Lysozyme, an enzyme that cleaves bacterial cell walls, offers a mixed surface at this site: acidic and basic side chains, small hydrophobic patches, and glycine-rich loops with exposed backbone. A binder has to replace the water on these polar groups while fitting closely against the rest.

Target sequence: MMRISEKGITLIKEFEGCSLTAYPDPGTGGDPWTIGYGWTHSVDGKPVKPGMMIDEATAERLLNTGLVGYENDVSRLVKVKLTQGQFDALVSFAYNLGARTLSSSTLLRKLNAGDYAGAADEFLRWNKAGGKVLNGLTRRREAERALFLS

Starting binder, a 64-residue minibinder with two helices: QIEEYLKLFRRLFDRYLVKFYKSIPKASKSSDGSGKPSPETARRYMVFYALQFLQELLRELKKL

Predicted starting complex, target first:
């Protein structure tokens, strides 16, 4: 069973914001409260609540815990052999865009057909939010493609 | 030097702009059926992500 490497974790952290203090959902003004890299579950047996603070090491531990499902999803969906860099890039993709998106993507179809180069290029297509191409997403997809090809 | 500061600023700005654009469907659910958030809801989300951006920028600047 493959697990994401430190390179993959570093890539995800580069593009995900981290808060070391709890903050409320902007839509509700309250719950769910969030901390770390988007973590809303219990932290060491305590719910995330106003005033909670964590350090960077704890935020990273929570991120690794949350990635397990995505690692399992990538392993289930991919039918071909992967290098560590390819696995890391796919976990980052699934984390950002969802395993369902990966499941139905041309990226996955090309990859499972053995077209590794074509799959790598498919990362670049996933750079929009709210109907607009965003620089942050373009750079993220480029970093994922680079990791996939490393 | 200034190039490193500009890189950091631009990287964090782009991150929080992505977060804001990704929040549009959720913000639209709190408005009535238009597919667009109300101006008040949009401002609240924008202020929220602007504050997150500034907090993270200050934290990262201390590392430099």
């Amino acid at each position: 069973m493959m697990r994401i490497s430190e390179k993959g974790i570093t890539l995800i952290k580069e593009f995900e914001g981290c808060s070391l203090t709890a903050y409320p959902d902007p839509g509700t003004g309250g719950d769910p409260w969030t901390i770390g890299y988007g973590w809303t579950h219990s932290v060491d047996g305590k719910p995330v609540k106003p005033g909670m603070m964590i350090d960077e090491a704890t935020a990273e531990r929570l991120l690794n815990t949350g990635l397990v499902g995505y690692e399992n999803d990538v392993s289930r969906l991919v039918k071909v052999k992967l290098t560590q860099g390819q696995f890391d890039a796919l976990v980052s993709f699934a984390y950002n865009l969802g395993a369902r998106t990966l499941s139905s993507s041309t990226l996955l179809r090309k990859l499972n057909a053995g077209d590794y180069a074509g799959a790598a290029d498919e990362f670049l297509r996933w750079n929009k939010a709210g109907g607009k191409v965003l620089n942050g997403l373009t750079r993220r997809r480029e970093a994922e493609r680079a990791l996939f090809l490393s | 030097q200034i190039e490193e500061y500009l890189k950091l600023f631009r990287r964090l700005f782009d991150r929080y702009l992505v977060k804001f654009y990704k929040s549009i469907p959720k913000a639209s659910k709190s408005s009535d059926g238009s597919g667009k958030p109300s101006p008040e809801t949009a401002r609240r989300y924008m202020v929220f992500y602007a504050l997150q951006f500034l907090q993270e920028l200050l934290r990262e600047l201390k590392k430099l």

All structures and outcomes here are computed, with binding judged from a predicted interface and never measured. Each variant edits the binder and is compared with the running best, initially the starting design.

R44Y+Y45H is predicted to impair binding. In the binder's second helix, Tyr44 loses arginine's hydrogen bond to the backbone of target Pro26, and His45 covers Pro26 but no longer Gly27. A looser hold on this loop may be the cost.

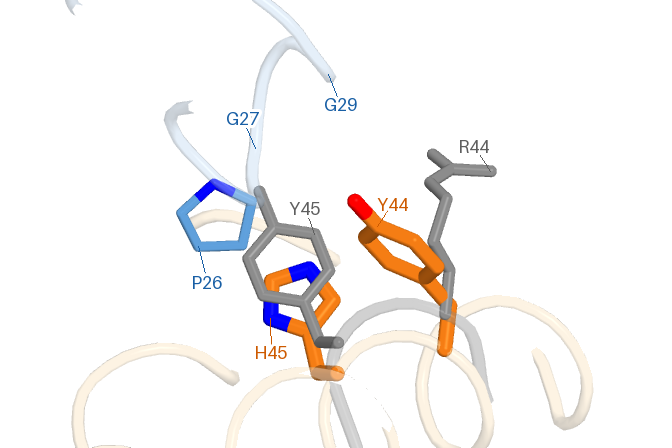
R44Y and Y45H near target Pro26, Gly27 and Gly29, with old side chains gray, new ones orange and target residues blue. The close-ups each come from a single predicted structure, whose polar contacts are dashed; only those that persist from model to model count as bonds in the text.

L8A+P25D is a better predicted binder and becomes the running best. In the first helix, Asp25 hydrogen-bonds to the backbone of target Gly130, where proline had no steady contact. Position 8 stays off the interface, so the new bond is the likelier cause, though neither edit is tested alone.

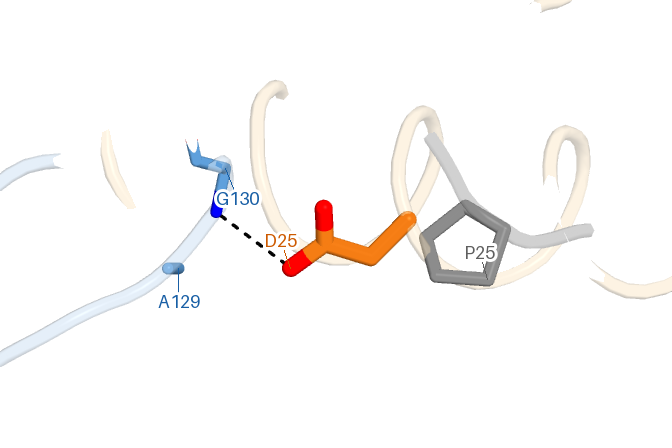
P25D beside target Ala129 and Gly130.

R15E+R44W is less likely to bind, by the model. Binder Arg15 bonded to the backbone of target Glu14 and lay against Glu16 and Gly17. Glutamate reaches only target Phe15 and brings negative charge to an acidic stretch, which may outweigh Trp44's bond to the target's Pro26 backbone.

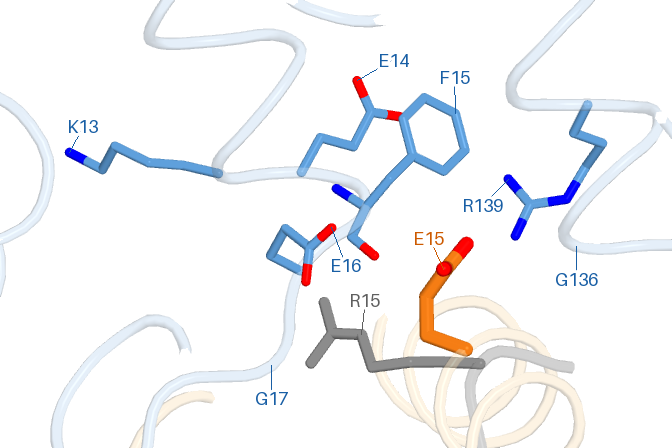
R15E facing target Glu14, Phe15, Glu16 and Gly17.

For D14N+Q52I+R59E, the predicted effect is negative. Neutral Asn14 rests on target Asn135 and Gly136 but gives up the salt bridge to Arg139. The binder also loses Arg59's bond to the target's Cys18 backbone and Gln52's faint contact with Tyr23, so several losses could contribute.

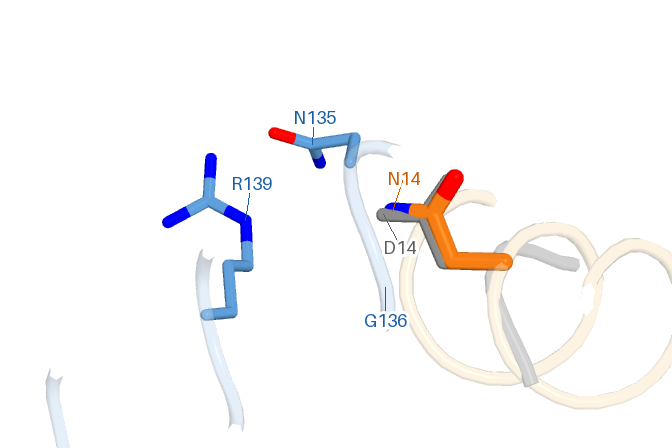
D14N near target Asn135, Gly136 and Arg139.

D14E+K22S+R44S+Y49W is predicted to destabilize the complex. Binder Glu14 keeps the bridge to target Arg139 but shifts from Gly136 to Asn135. Both serines shorten already light contacts, while Trp49 sits more firmly on target Pro26. No single contact clearly explains the decline.

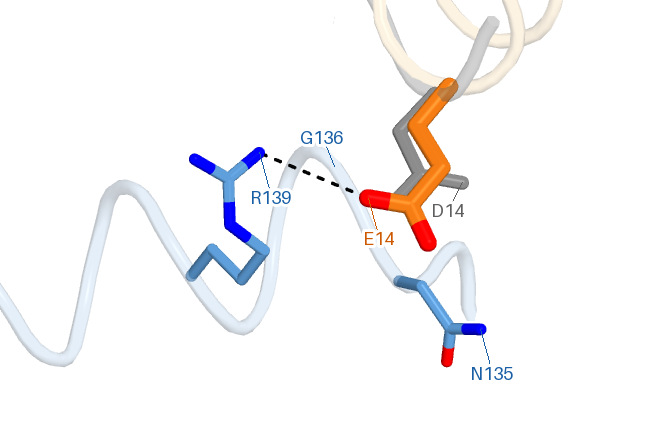
D14E near target Asn135, Gly136 and Arg139.

K22E+Y45L+Q55R is predicted to improve binding and is carried forward. Binder Lys22 only grazed target Asn96, whereas glutamate hydrogen-bonds to it, plausibly accepting from the amide. Leu45 retains target Pro26 without Gly27, and Arg55 has no steady partner. Binder Lys19 and Arg44 also gain packing, on target Glu16 and Gly29 respectively.

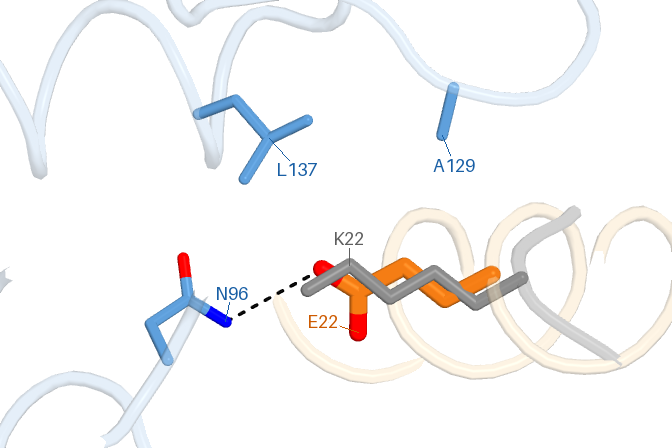
K22E among target Asn96, Ala129 and Leu137.

R15P+Y16F+E56A is a poorer predicted binder. All three positions lose the target: Arg15 had covered Glu14 through Gly17, Tyr16 had rested on Gly17, and Glu56 had bonded to the Cys18 backbone. Proline may also distort the binder's first helix.

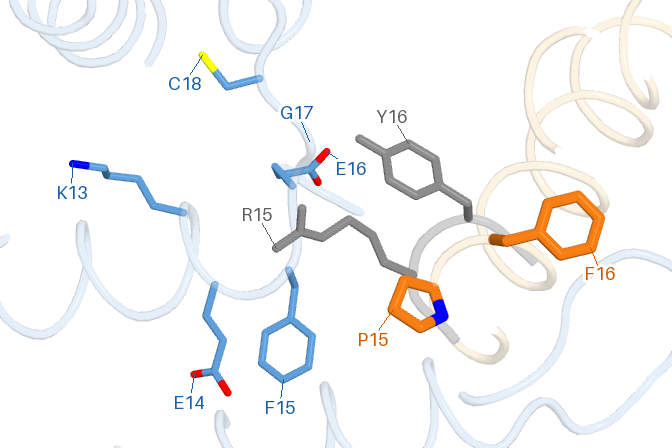
R15P and Y16F opposite target Lys13 through Cys18.

R15M+R44K+L45F+K63R leaves predicted binding about the same, so the running best stands. Met15 preserves the packing on target Phe15 through Gly17, and binder Arg11 takes over the Glu14 backbone bond. Lys44 drops the bonds to target Pro26 and Gly27, Phe45 covers both, and position 63 stays clear. Such gains may offset the losses, which include binder Glu22's bond to target Asn96.

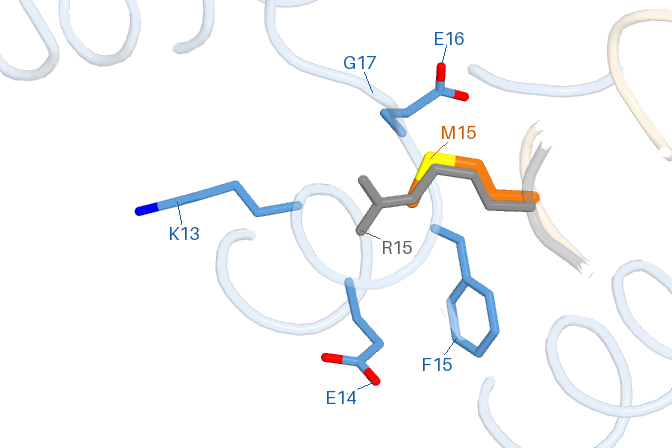
R15M alongside target Lys13 through Gly17.

R15F+Y21H+Y49F+E56Q is also predicted to be roughly neutral and is not kept. Phe15 of the binder covers target Phe15 through Gly17 without arginine's hydrogen bond, suggesting that packing matters more here. His21 keeps target Ala129 and Leu134 but loses Lys132, while binder positions 49 and 56 disengage.

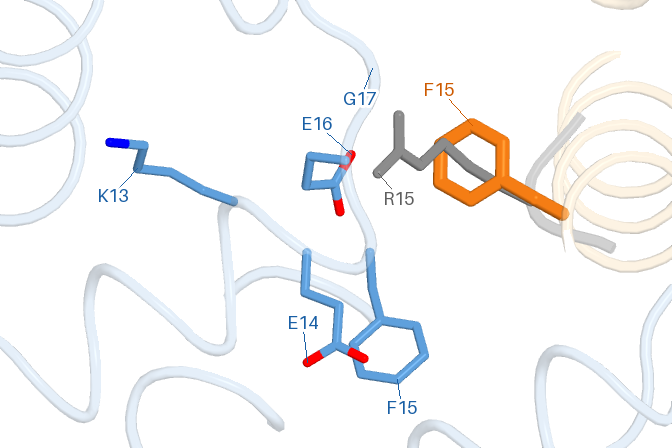
R15F alongside target Lys13 through Gly17.

With S30E+P37V+L45I+M46F, predicted binding hardly moves, and the running best stays. Ile45 adds target Gly27 to leucine's contact with Pro26, so this position seems to accept several hydrophobic shapes. The other edited positions make no steady contact before or after.

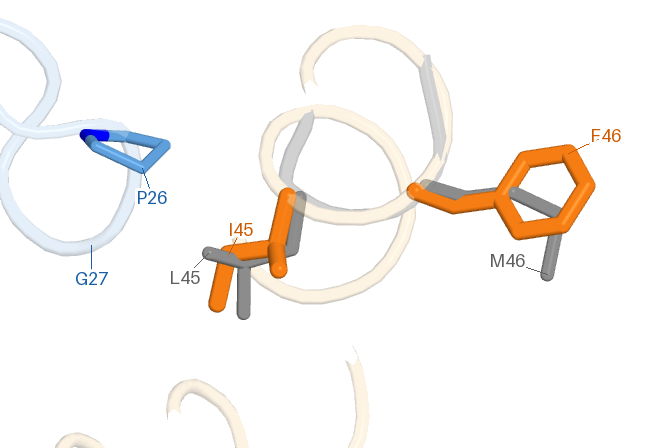
L45I and M46F, with target Pro26 and Gly27.

R11H+Y16L+V18I is far less likely to bind, by the model. His11 engages target Glu14 and Phe15, and Ile18 retains valine's partners, but Leu16 leaves target Gly17. The binder also loses Arg15's bond to target Glu14 and Glu22's to Asn96, as though the first helix sits differently.

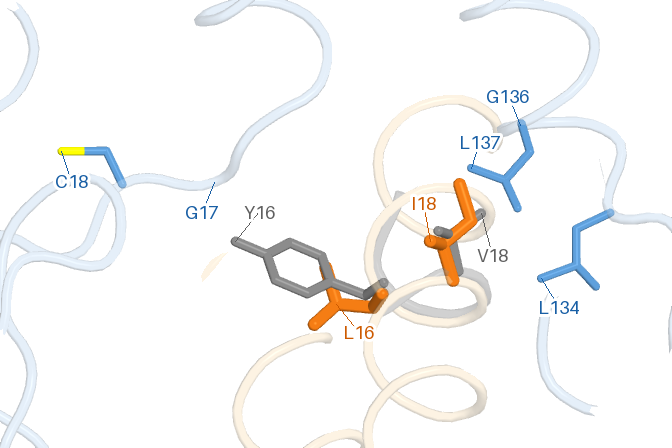
V18I and Y16L with target Gly17, Cys18, Leu134, Gly136 and Leu137.

D14Q+Y16R+K63Q has a strongly negative predicted effect. Gln14 hydrogen-bonds to target Arg139 but lacks aspartate's complementary charge, Arg16 only brushes the Gly17 that tyrosine rested on, and position 63 stays clear. Binder Lys19 now approaches target Arg140, so repulsion may add to the poorer packing.

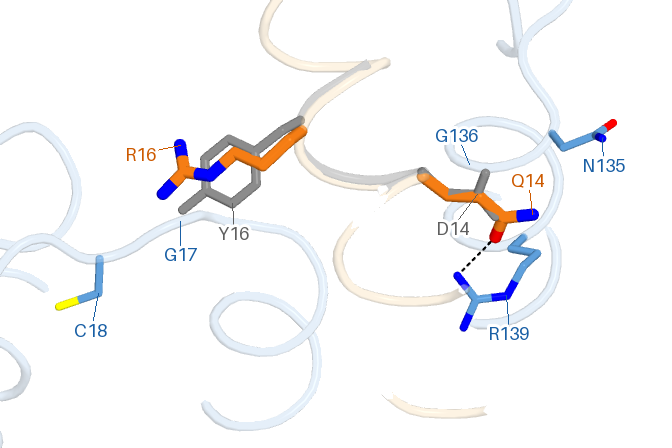
D14Q and Y16R with target Gly17, Cys18, Asn135, Gly136 and Arg139.

E22R+K63H is predicted to impair binding. Binder Arg22 bonds to both the side chain and backbone of target Asn96, but brings positive charge near Arg141. Binder Arg15 and Lys19 also lose packing on target Glu16. With position 63 off the interface, the charge reversal is the likelier cause.

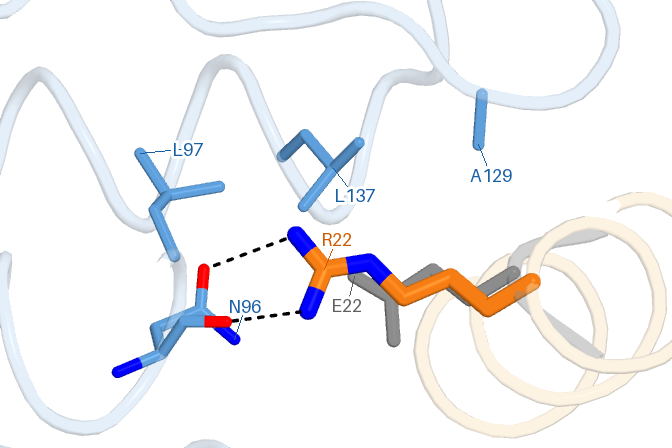
E22R among target Asn96, Leu97, Ala129 and Leu137.

I2E+S34G+T41V+Q52R is predicted to stabilize the complex and becomes the running best. Where Gln52 skimmed only target Ser19, arginine also reaches lightly to Gly17, Cys18 and Tyr23. Val41 grazes target Gly27 as threonine did, binder Leu45 now rests on it, and positions 2 and 34 remain apart. These modest changes do not clearly account for the gain.

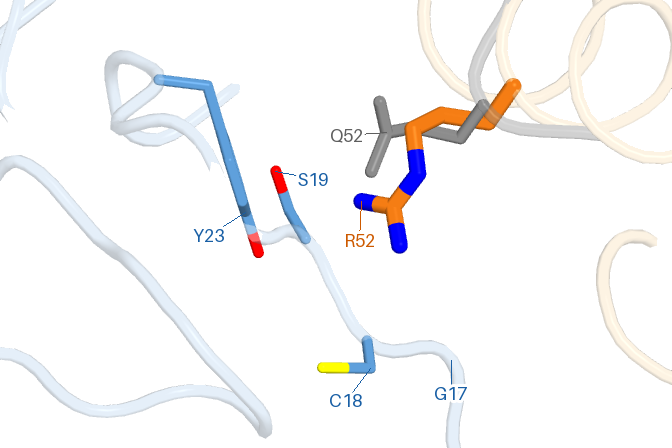
Q52R near target Gly17, Cys18, Ser19 and Tyr23.

S28A+A42I makes little predicted difference and is set aside. Neither position holds the target before or after, and binder Leu45 slips off target Gly27 at no evident cost.

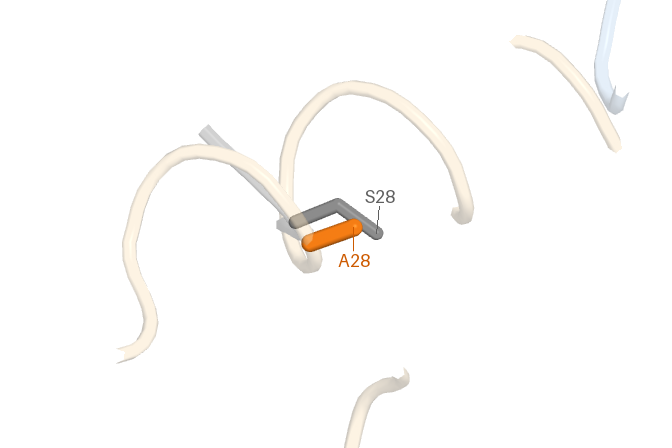
S28A, with no target residue close enough to draw.

K29R+S30E+G33S is about as likely to bind, by the model, leaving the running best in place. These residues, late in the first helix and in the following loop, have no steady target contact in either form.

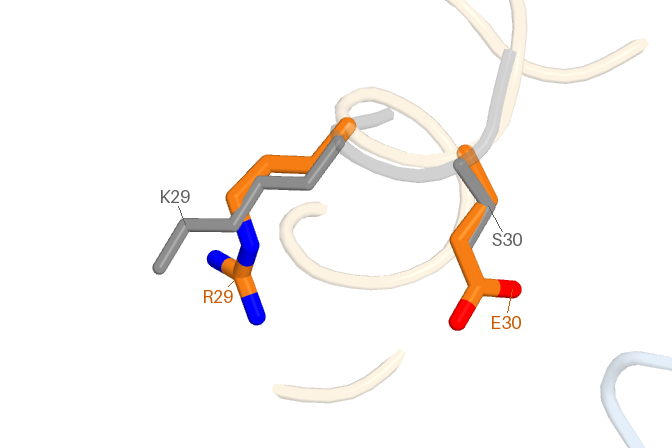
K29R and S30E, with no target residue within drawing range.

L17I+E22P+E56D is a much poorer predicted binder. Ile17 sits closer on target Leu134, but Pro22 trades the Asn96 bond for contact with Ala129, and Asp56 loses a faint touch on Cys18. Binder Tyr21 and Asp25 both release target Gly130, consistent with proline disturbing the helix.

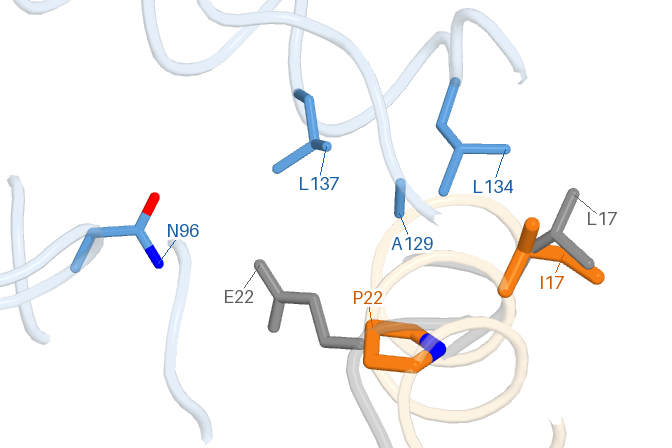
E22P and L17I with target Asn96, Ala129, Leu134 and Leu137.

D14A+E22R+F48L+E56D is predicted to destabilize the complex greatly. Ala14 forfeits the bridge to target Arg139, Leu48 keeps Pro26 but loses Tyr23, and Asp56 leaves Cys18. Arg22 bonds to the target's Asn96 backbone but again reverses the charge. The damage is probably shared.

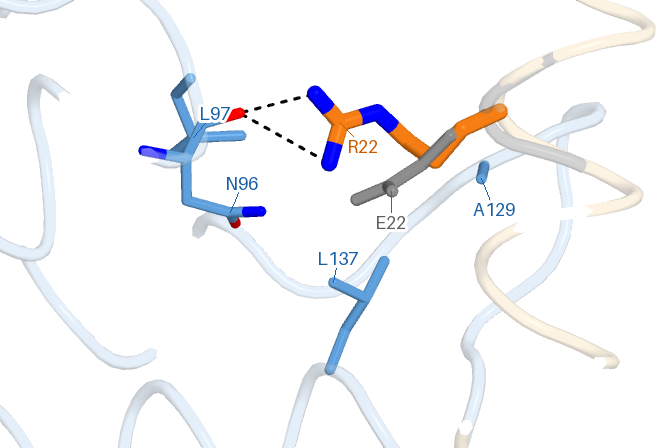
E22R beside target Asn96, Leu97, Ala129 and Leu137.

The best design overall carries L8A+P25D, K22E+Y45L+Q55R and I2E+S34G+T41V+Q52R. It is a far better predicted binder than the start, with a confidently modelled interface.

Final sequence: QEEEYLKAFRRLFDRYLVKFYESIDKASKSSDGGGKPSPEVARRLMVFYALRFLRELLRELKKL

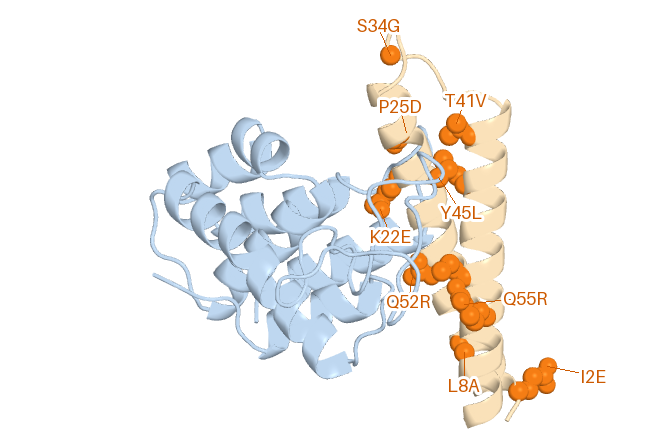
The final complex, with the target pale blue, the binder pale orange and side chains that differ from the start as orange spheres.

The predictions favor acidic residues along the binder's first helix: Asp14 for target Arg139, Glu22 for Asn96, and Asp25 for the Gly130 backbone. Binder Val18 and Tyr21 supply nonpolar packing around target Leu134, and Lys19 pairs with Glu16. Position 15 appears to need a large side chain lying against target Glu16 and Gly17, with arginine, methionine and phenylalanine all tolerated. On the second helix, the favored arrangement has Arg44 bonding to the target's Pro26 and Gly27 backbone, a hydrophobic residue at 45, and aromatic Phe48 spanning target Tyr23 and Pro26.

The predictions argue against proline at binder positions 15 or 22, an acid at 15, arginine at 22, and replacing Asp14 or Tyr16. Every variant changes several residues, so these preferences remain inferences.